Engineer: The target is bacterial 1-deoxy-D-xylulose-5-phosphate synthase.

Target sequence: METDKSPEAFKLARSKIMYIEDKSEGIDGSARIGRVFFSKSGKTLYYRGRKFQSLKGRGFKANYFDVETGNHFWISGPRKDKNDRLHGGNQGVEIDQDVYEEYVEYTSS

Starting nanobody, numbered sequentially along the chain: QVQLQESGGGLVQPGGSLRLSCAASGRTYLTIAMGWFRQAPGKGREFVASIEVDEGSTDYTDSVKGRFTISRDNAKNTMYLQMNNLKPEDTATYYCARLDLVYTRYSSRLYDHWGQGTQVTVSS

Structure prediction before any mutation:
């Protein structure tokens, strides 16, 4: 039998449902609601096999970059009113299957 | 699918040093953190040290601070624990652990992987 799955040092790999928008194709880039994992410090974000770090205010309508490709992203807590996209509400926003029920509850409360 | 292999354990006198290694084989996933745990006979497993892969941040249990150093070889994805000034209280089976983020088509999940352990005995 394995010991505790998330020993003290590892239990800080926290996750949240986030809005993730790919800015590499302009204003109306691909956007998703998905589960983002955080490093212990929160400086590195992980989503769908990608690693992100803060642009530290340098981005144009973007706050994070994919450390491997350099592509810019907007990553934020999802809005309860589903108006996460600046120019189109939730047009073209996909909801990852593993967060669907949690997101529906969040936006309904 | 992921196998962790510890090495470097052994018998050493008090005040001595050992260097443990943990190598991974099998399928490669996105590794977030690695660490060392130990278990003495008749006791529960306890945390010893950890390292975050992308940021290099380390953490140690109080009883080993200043004596043990965790590190990682960037090129080989291998983790080490340098143990100096060893004491009889450090006698235990040492296990390496790795925390991976696995993405499937529909979800992301954290998996912790464990080695089978290597014995460290500190005795006069």
């Amino acid at each position: 039998m394995e010991t505790d799955k998330s020993p003290e040092a590892f239990k800080l790999a926290r996750s949240k449902i986030m809005y993730i928008e790919d800015k590499s194709e302009g204003i109306d880039g691909s956007a998703r609601i998905g589960r983002v994992f955080f490093s212990k410090s929160g400086k590195t974000l992980y989503y769908r096999g990608r690693k992100f770090q803060s642009l530290k205010g340098r981005g144009f309508k973007a706050n994070y970059f994919d450390v491997e490709t350099g592509n810019h992203f907007w990553i934020s807590g999802p809005r309860k009113d589903k108006n996460d996209r600046l120019h189109g509400g939730n047009q073209g926003v996909e909801i990852d299957q593993d967060v669907y029920e949690e997101y529906v509850e969040y936006t309904s409360s | 699918q992921v196998q962790l292999q510890e090495s470097g354990g052994g018998l050493v006198q008090p005040g001595g040093s050992l260097r443990l290694s943990c190598a991974a084989s099998g399928r490669t996933y996105l590794t977030i953190a690695m660490g060392w745990f130990r278990q003495a006979p008749g006791k529960g497993r306890e945390f010893v040290a950890s390292i975050e892969v992308d940021e290099g941040s380390t953490d140690y249990t109080d009883s080993v601070k200043g004596r043990f150093t965790i590190s990682r070889d960037n090129a080989k994805n291998t983790m080490y624990l340098q143990m100096n000034n060893l004491k009889p209280e450090d006698t235990a089976t040492y296990y390496c652990a790795r925390l991976d983020l696995v993405y499937t088509r529909y979800s992301s999940r954290l998996y912790d992987h464990w080695g089978q352990g290597t014995q460290v005995t500190v005795s006069s």

All structures and binding outcomes here are a model's predictions, with no experimental measurement behind them.

The first step is E52M/R105S, in the binder's CDR2 and CDR3. How does it fare?

Analyst: It ranks worse than the starting design. Binder E52 hydrogen bonds to the backbone of target K40, whereas methionine only grazes that residue. Binder S105 gains a backbone hydrogen bond to target R48. The lost polar contact may outweigh that gain, but the pair cannot be separated.

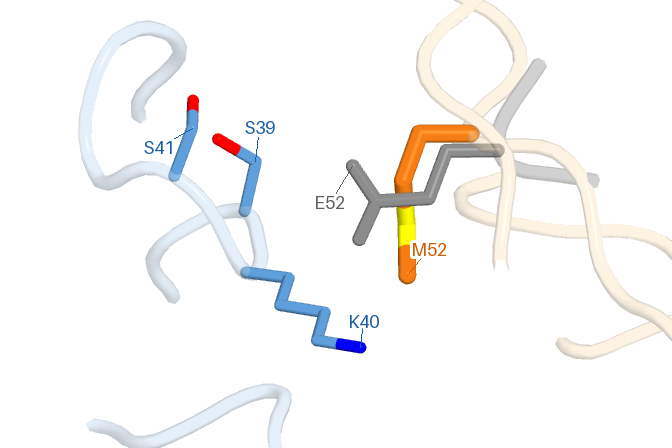
E52M beside target S39, K40 and S41, with the old side chain gray, the new one orange and target residues blue. Here and below, any dashes link polar atoms that lie close in one sampled model; the text counts only contacts that most of the models share.

Engineer: What about E55I/Y103F, in the same loops?

Analyst: Predicted binding is weaker. Binder E55 hydrogen bonds to target S39, S41 and T44, which isoleucine cannot do, and I55 rests against target K43 instead. Binder F103 still lies against target R48 but lacks the tyrosine's hydrogen bond. The pose shifts and binder E52 takes over bonds to S39 and S41, apparently without making up the loss.

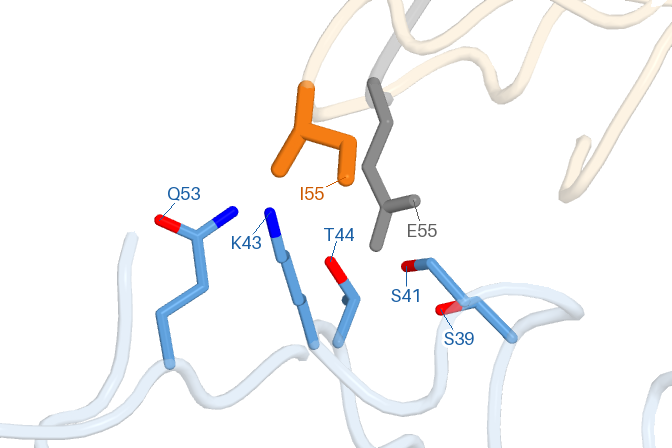
E55I with target S39, S41, K43 and T44.

Engineer: And Y106D, in CDR3?

Analyst: It ranks about level with the start. The aspartate keeps contact with target Q97 and forms a salt bridge with target R32, but it also sits near the negative charge of target D96. Attraction and repulsion may cancel.

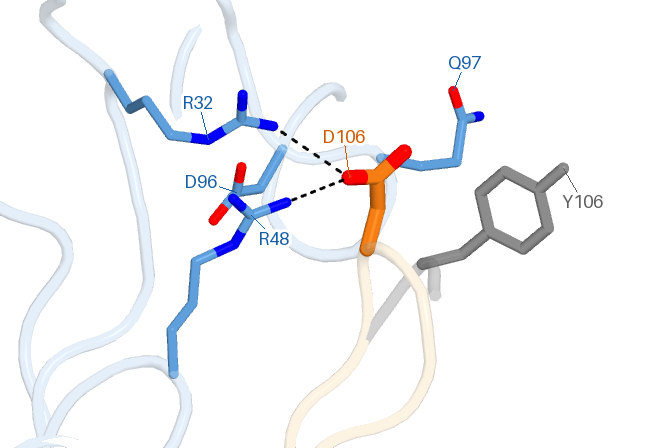
Y106D near target R32, D96 and Q97.

Engineer: What does I32E do in CDR1?

Analyst: The design is far less likely to bind, by the model. Binder I32 lies against target Y46, and with glutamate there is no reliable placement of the nanobody. The likely cause is the cost of burying a charge against an aromatic surface.

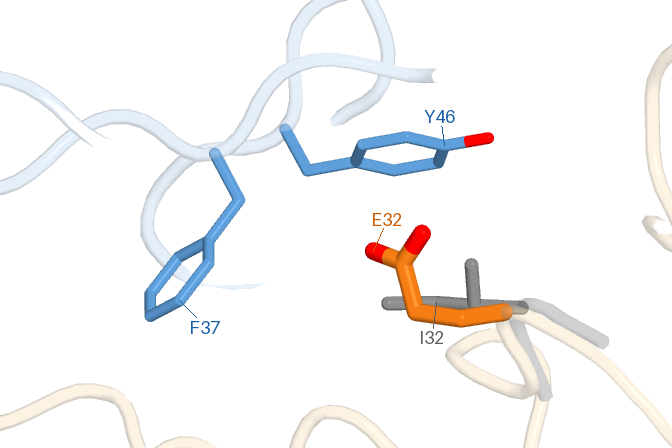
I32E beside target F37 and Y46.

Engineer: How about S108Y, in CDR3?

Analyst: It scores below the start. Tyrosine keeps the contact with target F37, reaches target Y47 and R48, and hydrogen bonds to the R48 backbone. However, the bond from the binder's backbone to target D98 disappears, perhaps because the bulky ring displaces the loop.

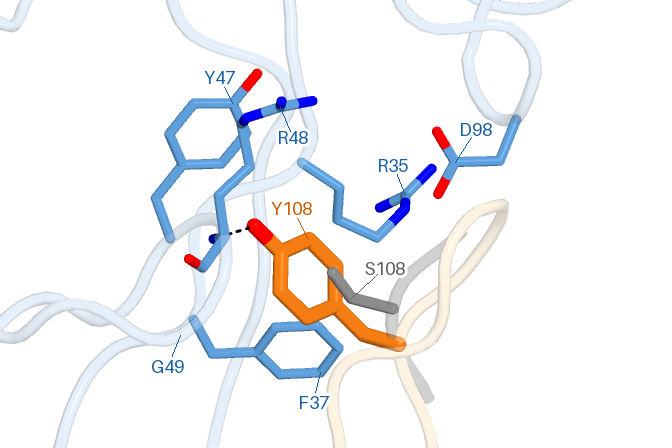
S108Y among target F37, Y47, R48 and D98.

Engineer: What happens with D54S, in CDR2?

Analyst: Predicted binding hardly moves. Binder D54 has a hydrogen bond to target Y46 and a salt bridge with target K51, while serine only brushes them. Those polar contacts seem to contribute little overall.

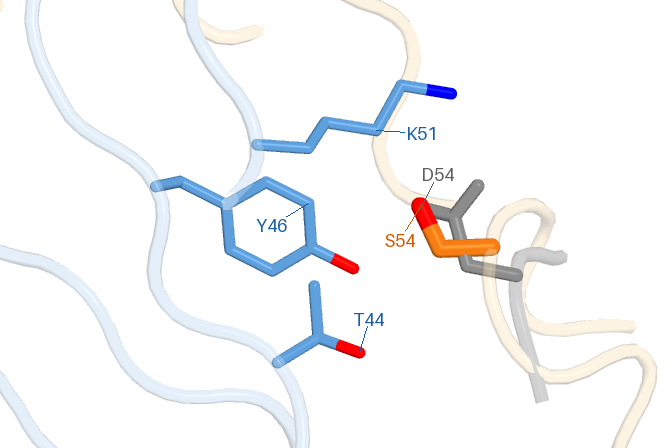
D54S with target T44, Y46 and K51.

Engineer: Back in CDR3, how does Y106H compare?

Analyst: It scores about the same as the start. Histidine lies against target Q97 as tyrosine does, and an added bond between its backbone and that of target D98 brings no evident benefit.

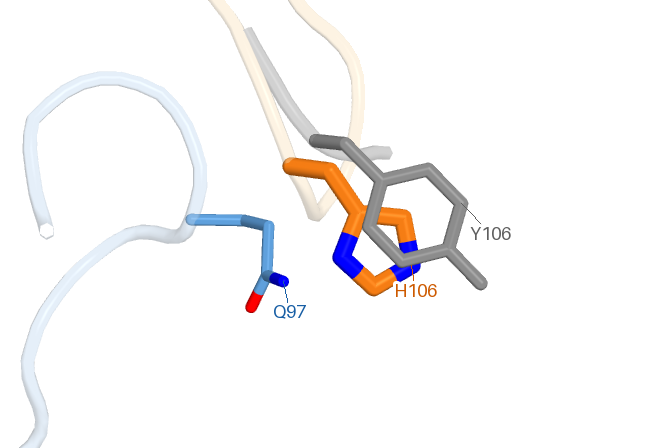
Y106H beside target Q97.

Engineer: And D112K, further along CDR3?

Analyst: The ranking is essentially unchanged. Binder D112 skims target E2, D4 and K5, while lysine leans on target F10. Tolerance of a reversed charge suggests that this position has no important charged partner.

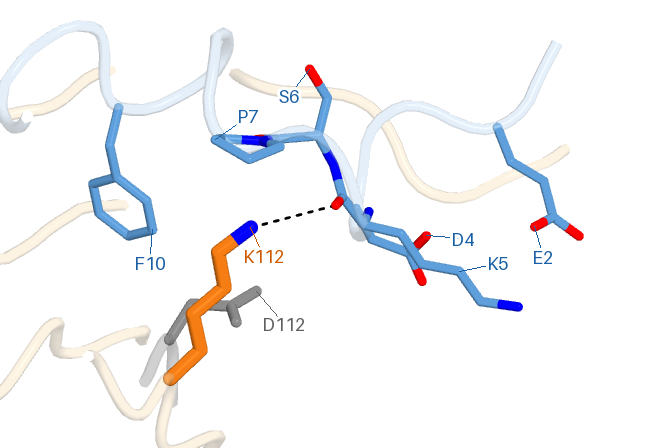
D112K near target E2, D4, K5 and F10.

Engineer: What comes of L99G/L101I, also in CDR3?

Analyst: The modelled interaction gets much weaker. Binder L99 covers target F10, and binder L101 sits against target F37 and Y46. The variant has no dependable pose. Glycine removes a hydrophobic side chain and isoleucine branches closer to the backbone, so either could spoil the fit.

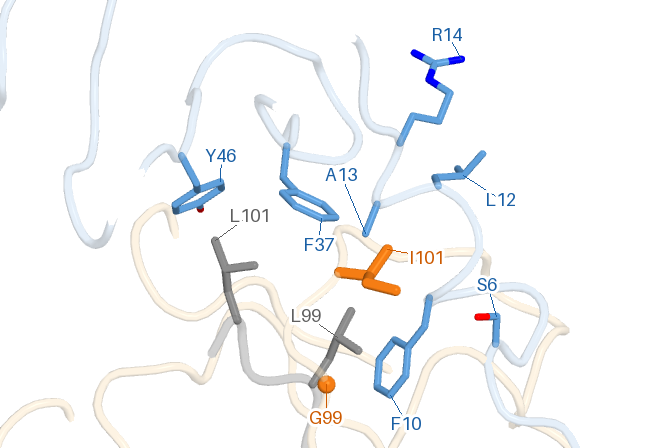
L99G/L101I laid onto the earlier design's pose, with target F10, L12, F37 and Y46.

Engineer: The next step is D54Y/S108Q, spanning CDR2 and CDR3. What is the result?

Analyst: It scores above the start and becomes the best design so far. Binder Y54 trades the aspartate's polar bonds for packing against target T44, K51 and V67. Binder Q108 hydrogen bonds to the backbones of target R35 and R48, touches target F37 and Y47, and keeps the backbone bond to target D98 that tyrosine loses. A slender chain with an amide tip plausibly suits that site, though neither change can be credited alone.

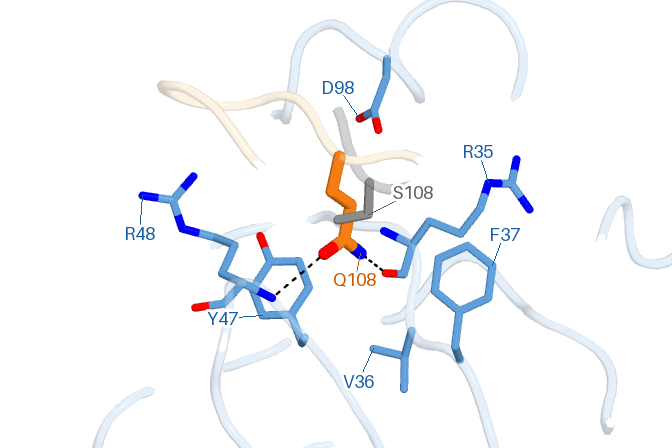
S108Q among target R35, F37, Y47, R48 and D98.

Engineer: With D54Y/S108Q carried forward, what does E55D/D112L do?

Analyst: It ranks worse than the best design so far. Binder D55 still bonds to target S39 and S41 but loses T44, probably because aspartate is shorter. Binder L112 settles against target F10, while binder A33 loses its contact there. Either change could be responsible.

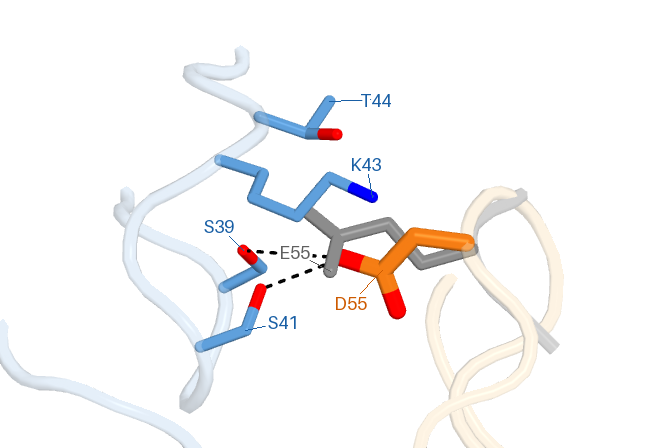
E55D with target S39, S41 and T44.

Engineer: How about L30F/Y54W, in CDR1 and CDR2?

Analyst: Predicted binding stays about level, so neither is kept. The larger side chains meet the same partners: target Y46, G49 and K51 for binder F30, and target T44, K51 and V67 for binder W54. Extra bulk appears to add little here.

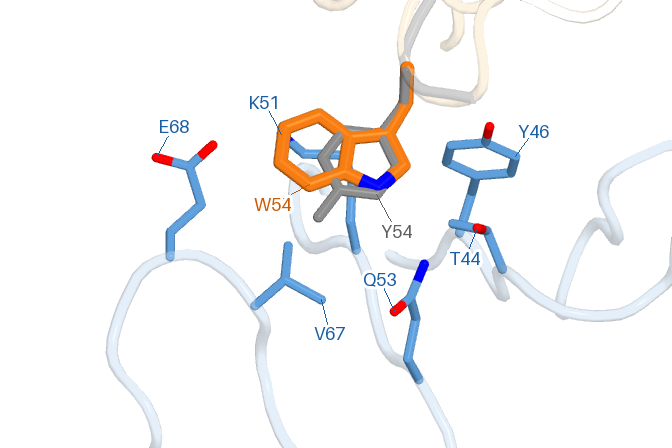
Y54W beside target T44, K51 and V67.

Engineer: And D59S, in CDR2?

Analyst: It scores much the same as the best design so far. A salt bridge with target K40 becomes a hydrogen bond, suggesting that the binder can do without this charge.

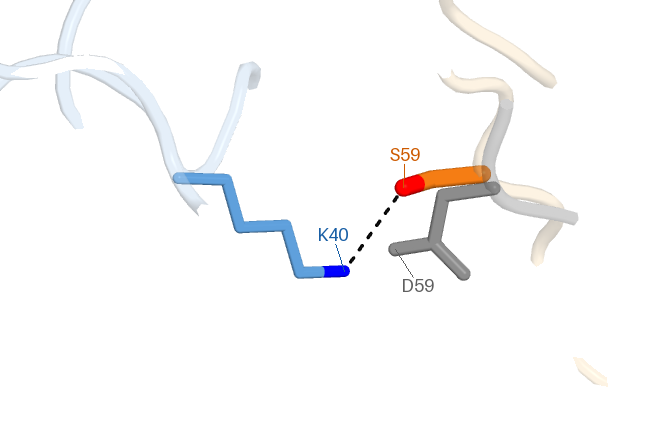
D59S beside target K40.

Engineer: What about I32M, in CDR1?

Analyst: Predicted binding is stronger, and I32M joins the best design so far. Methionine lies against target Y46 just as isoleucine does, and binder L110 gains contact with target P7. A flexible, uncharged side chain may fit this aromatic surface more comfortably, which agrees with the result for glutamate.

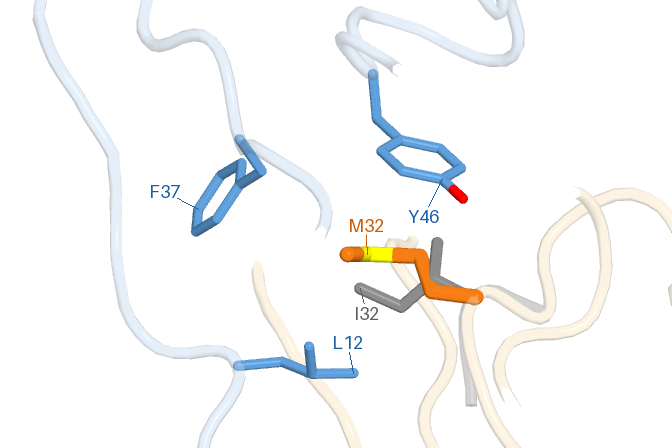
I32M with target L12, F37 and Y46.

Engineer: On that design, how does E52K fare in CDR2?

Analyst: It ranks far worse. Binder E52 touches target L12 and S39 and bonds to the backbone of target K40. With lysine, the model finds no convincing complex. Losing that bond while bringing a positive charge near K40 is a plausible explanation.

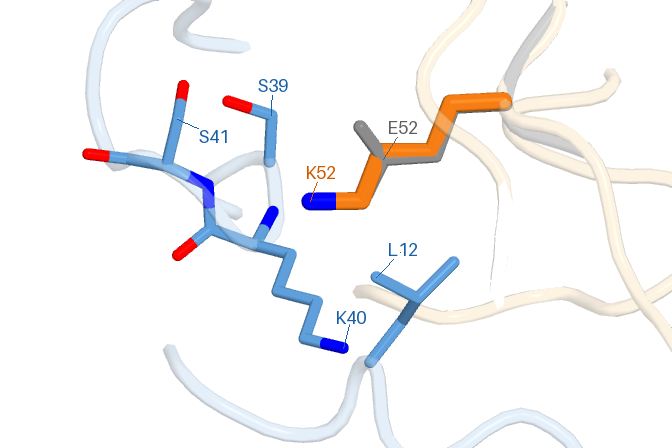
E52K laid onto the earlier design's pose, with target L12, S39, K40 and S41.

Engineer: What does Y106Q do in CDR3?

Analyst: The modelled interaction gets weaker. Glutamine keeps the contacts with target Q97 and adds others with D96 and D98, so its own contacts do not explain the drop. Elsewhere, binder L99 loses target L12 and binder T104 loses its backbone bond to target R48, which may reflect a disturbed loop.

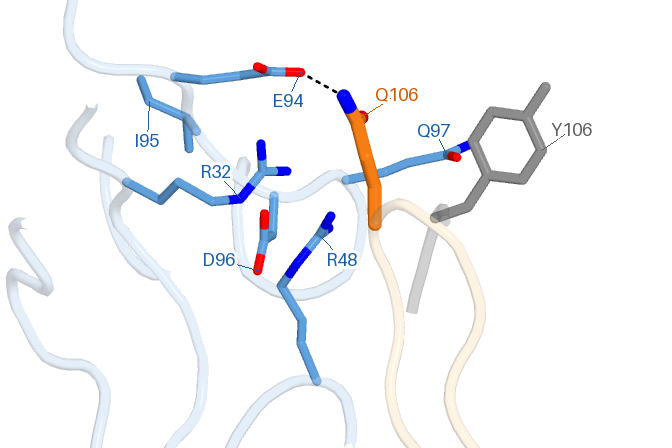
Y106Q near target R48, D96 and Q97.

Engineer: And E55H/D112Q, across CDR2 and CDR3?

Analyst: By the model, this variant is less likely to bind. Binder H55 gives up the bonds to target S39, S41 and T44 and rests on K43, and the pose shifts, as in the step with E55I. Binder Q112 touches target F10. The recurring pattern points to E55, although it is never changed alone.

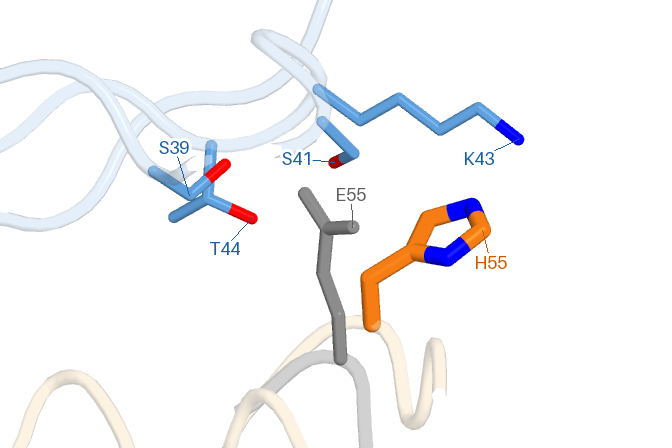
E55H with target S39, S41, K43 and T44.

Engineer: What happens with H113G, at the end of CDR3?

Analyst: It ranks better and is carried forward. Neither residue makes lasting contact with the target. Binder E52 regains packing against target K40 while binder D59 loses its salt bridge there, which does not clearly explain the gain. Glycine might let the base of the loop relax.

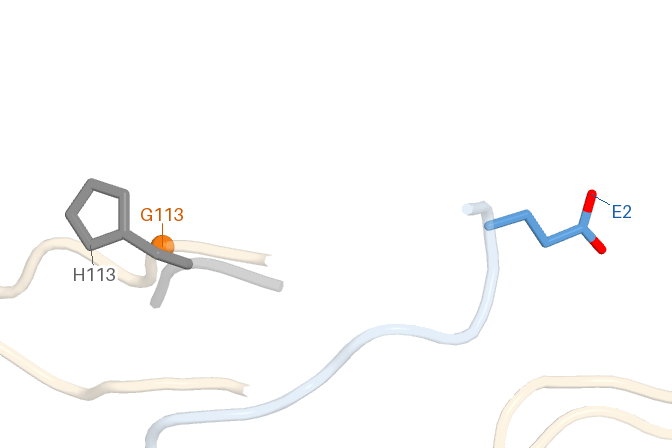
H113G with target E2.

Engineer: How does S50V/Q108L, in CDR2 and CDR3, compare?

Analyst: It scores far below the best design so far, and no trustworthy pose emerges. Binder S50 sits against target F10, where valine may crowd the ring. Leucine cannot make the side-chain bonds from binder Q108 to the backbones of target R35 and R48. The drop could come from either or both.

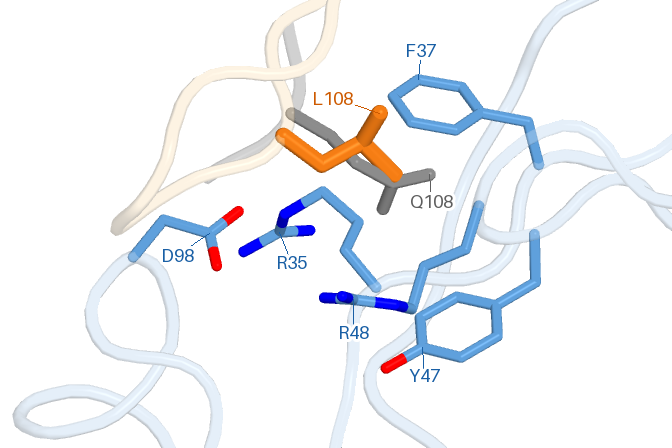
Q108L among target R35, F37, Y47, R48 and D98.

Engineer: Which design is best overall?

Analyst: The one carrying I32M/D54Y/S108Q/H113G. It ranks far better than the start, and its interface is predicted with confidence.

Final sequence: QVQLQESGGGLVQPGGSLRLSCAASGRTYLTMAMGWFRQAPGKGREFVASIEVYEGSTDYTDSVKGRFTISRDNAKNTMYLQMNNLKPEDTATYYCARLDLVYTRYSQRLYDGWGQGTQVTVSS

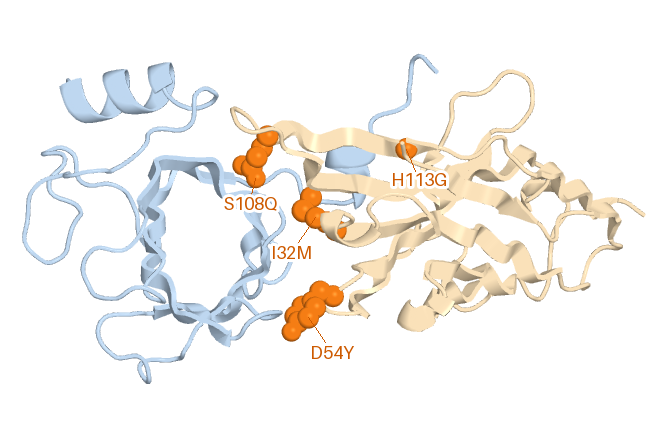
The whole final complex, with the target pale blue, the binder pale orange and side chains that differ from the start as orange spheres.

Engineer: So what does this target want from a binder?

Analyst: The predictions favor hydrophobic cover for the target's aromatic residues: binder L99 on target F10, binder L101 on target F37 and Y46, and binder M32 on target Y46 and nearby L12. Around that patch, they favor polar side chains with enough reach. Binder E52 and E55 engage the target loop from S39 to T44, and binder Q108 bonds to the target backbone at R35 and R48. In the binder, an aromatic residue fits at 54 and glycine is favored at 113, while 59 and 112 each tolerate losing their negative charge.

The predictions argue against glutamate at binder position 32, lysine at 52, glutamine at 106 and tyrosine at 108. From paired changes, and so less certainly, they also discourage replacing binder E55, altering L99 and L101 together, or making both 50 and 108 hydrophobic.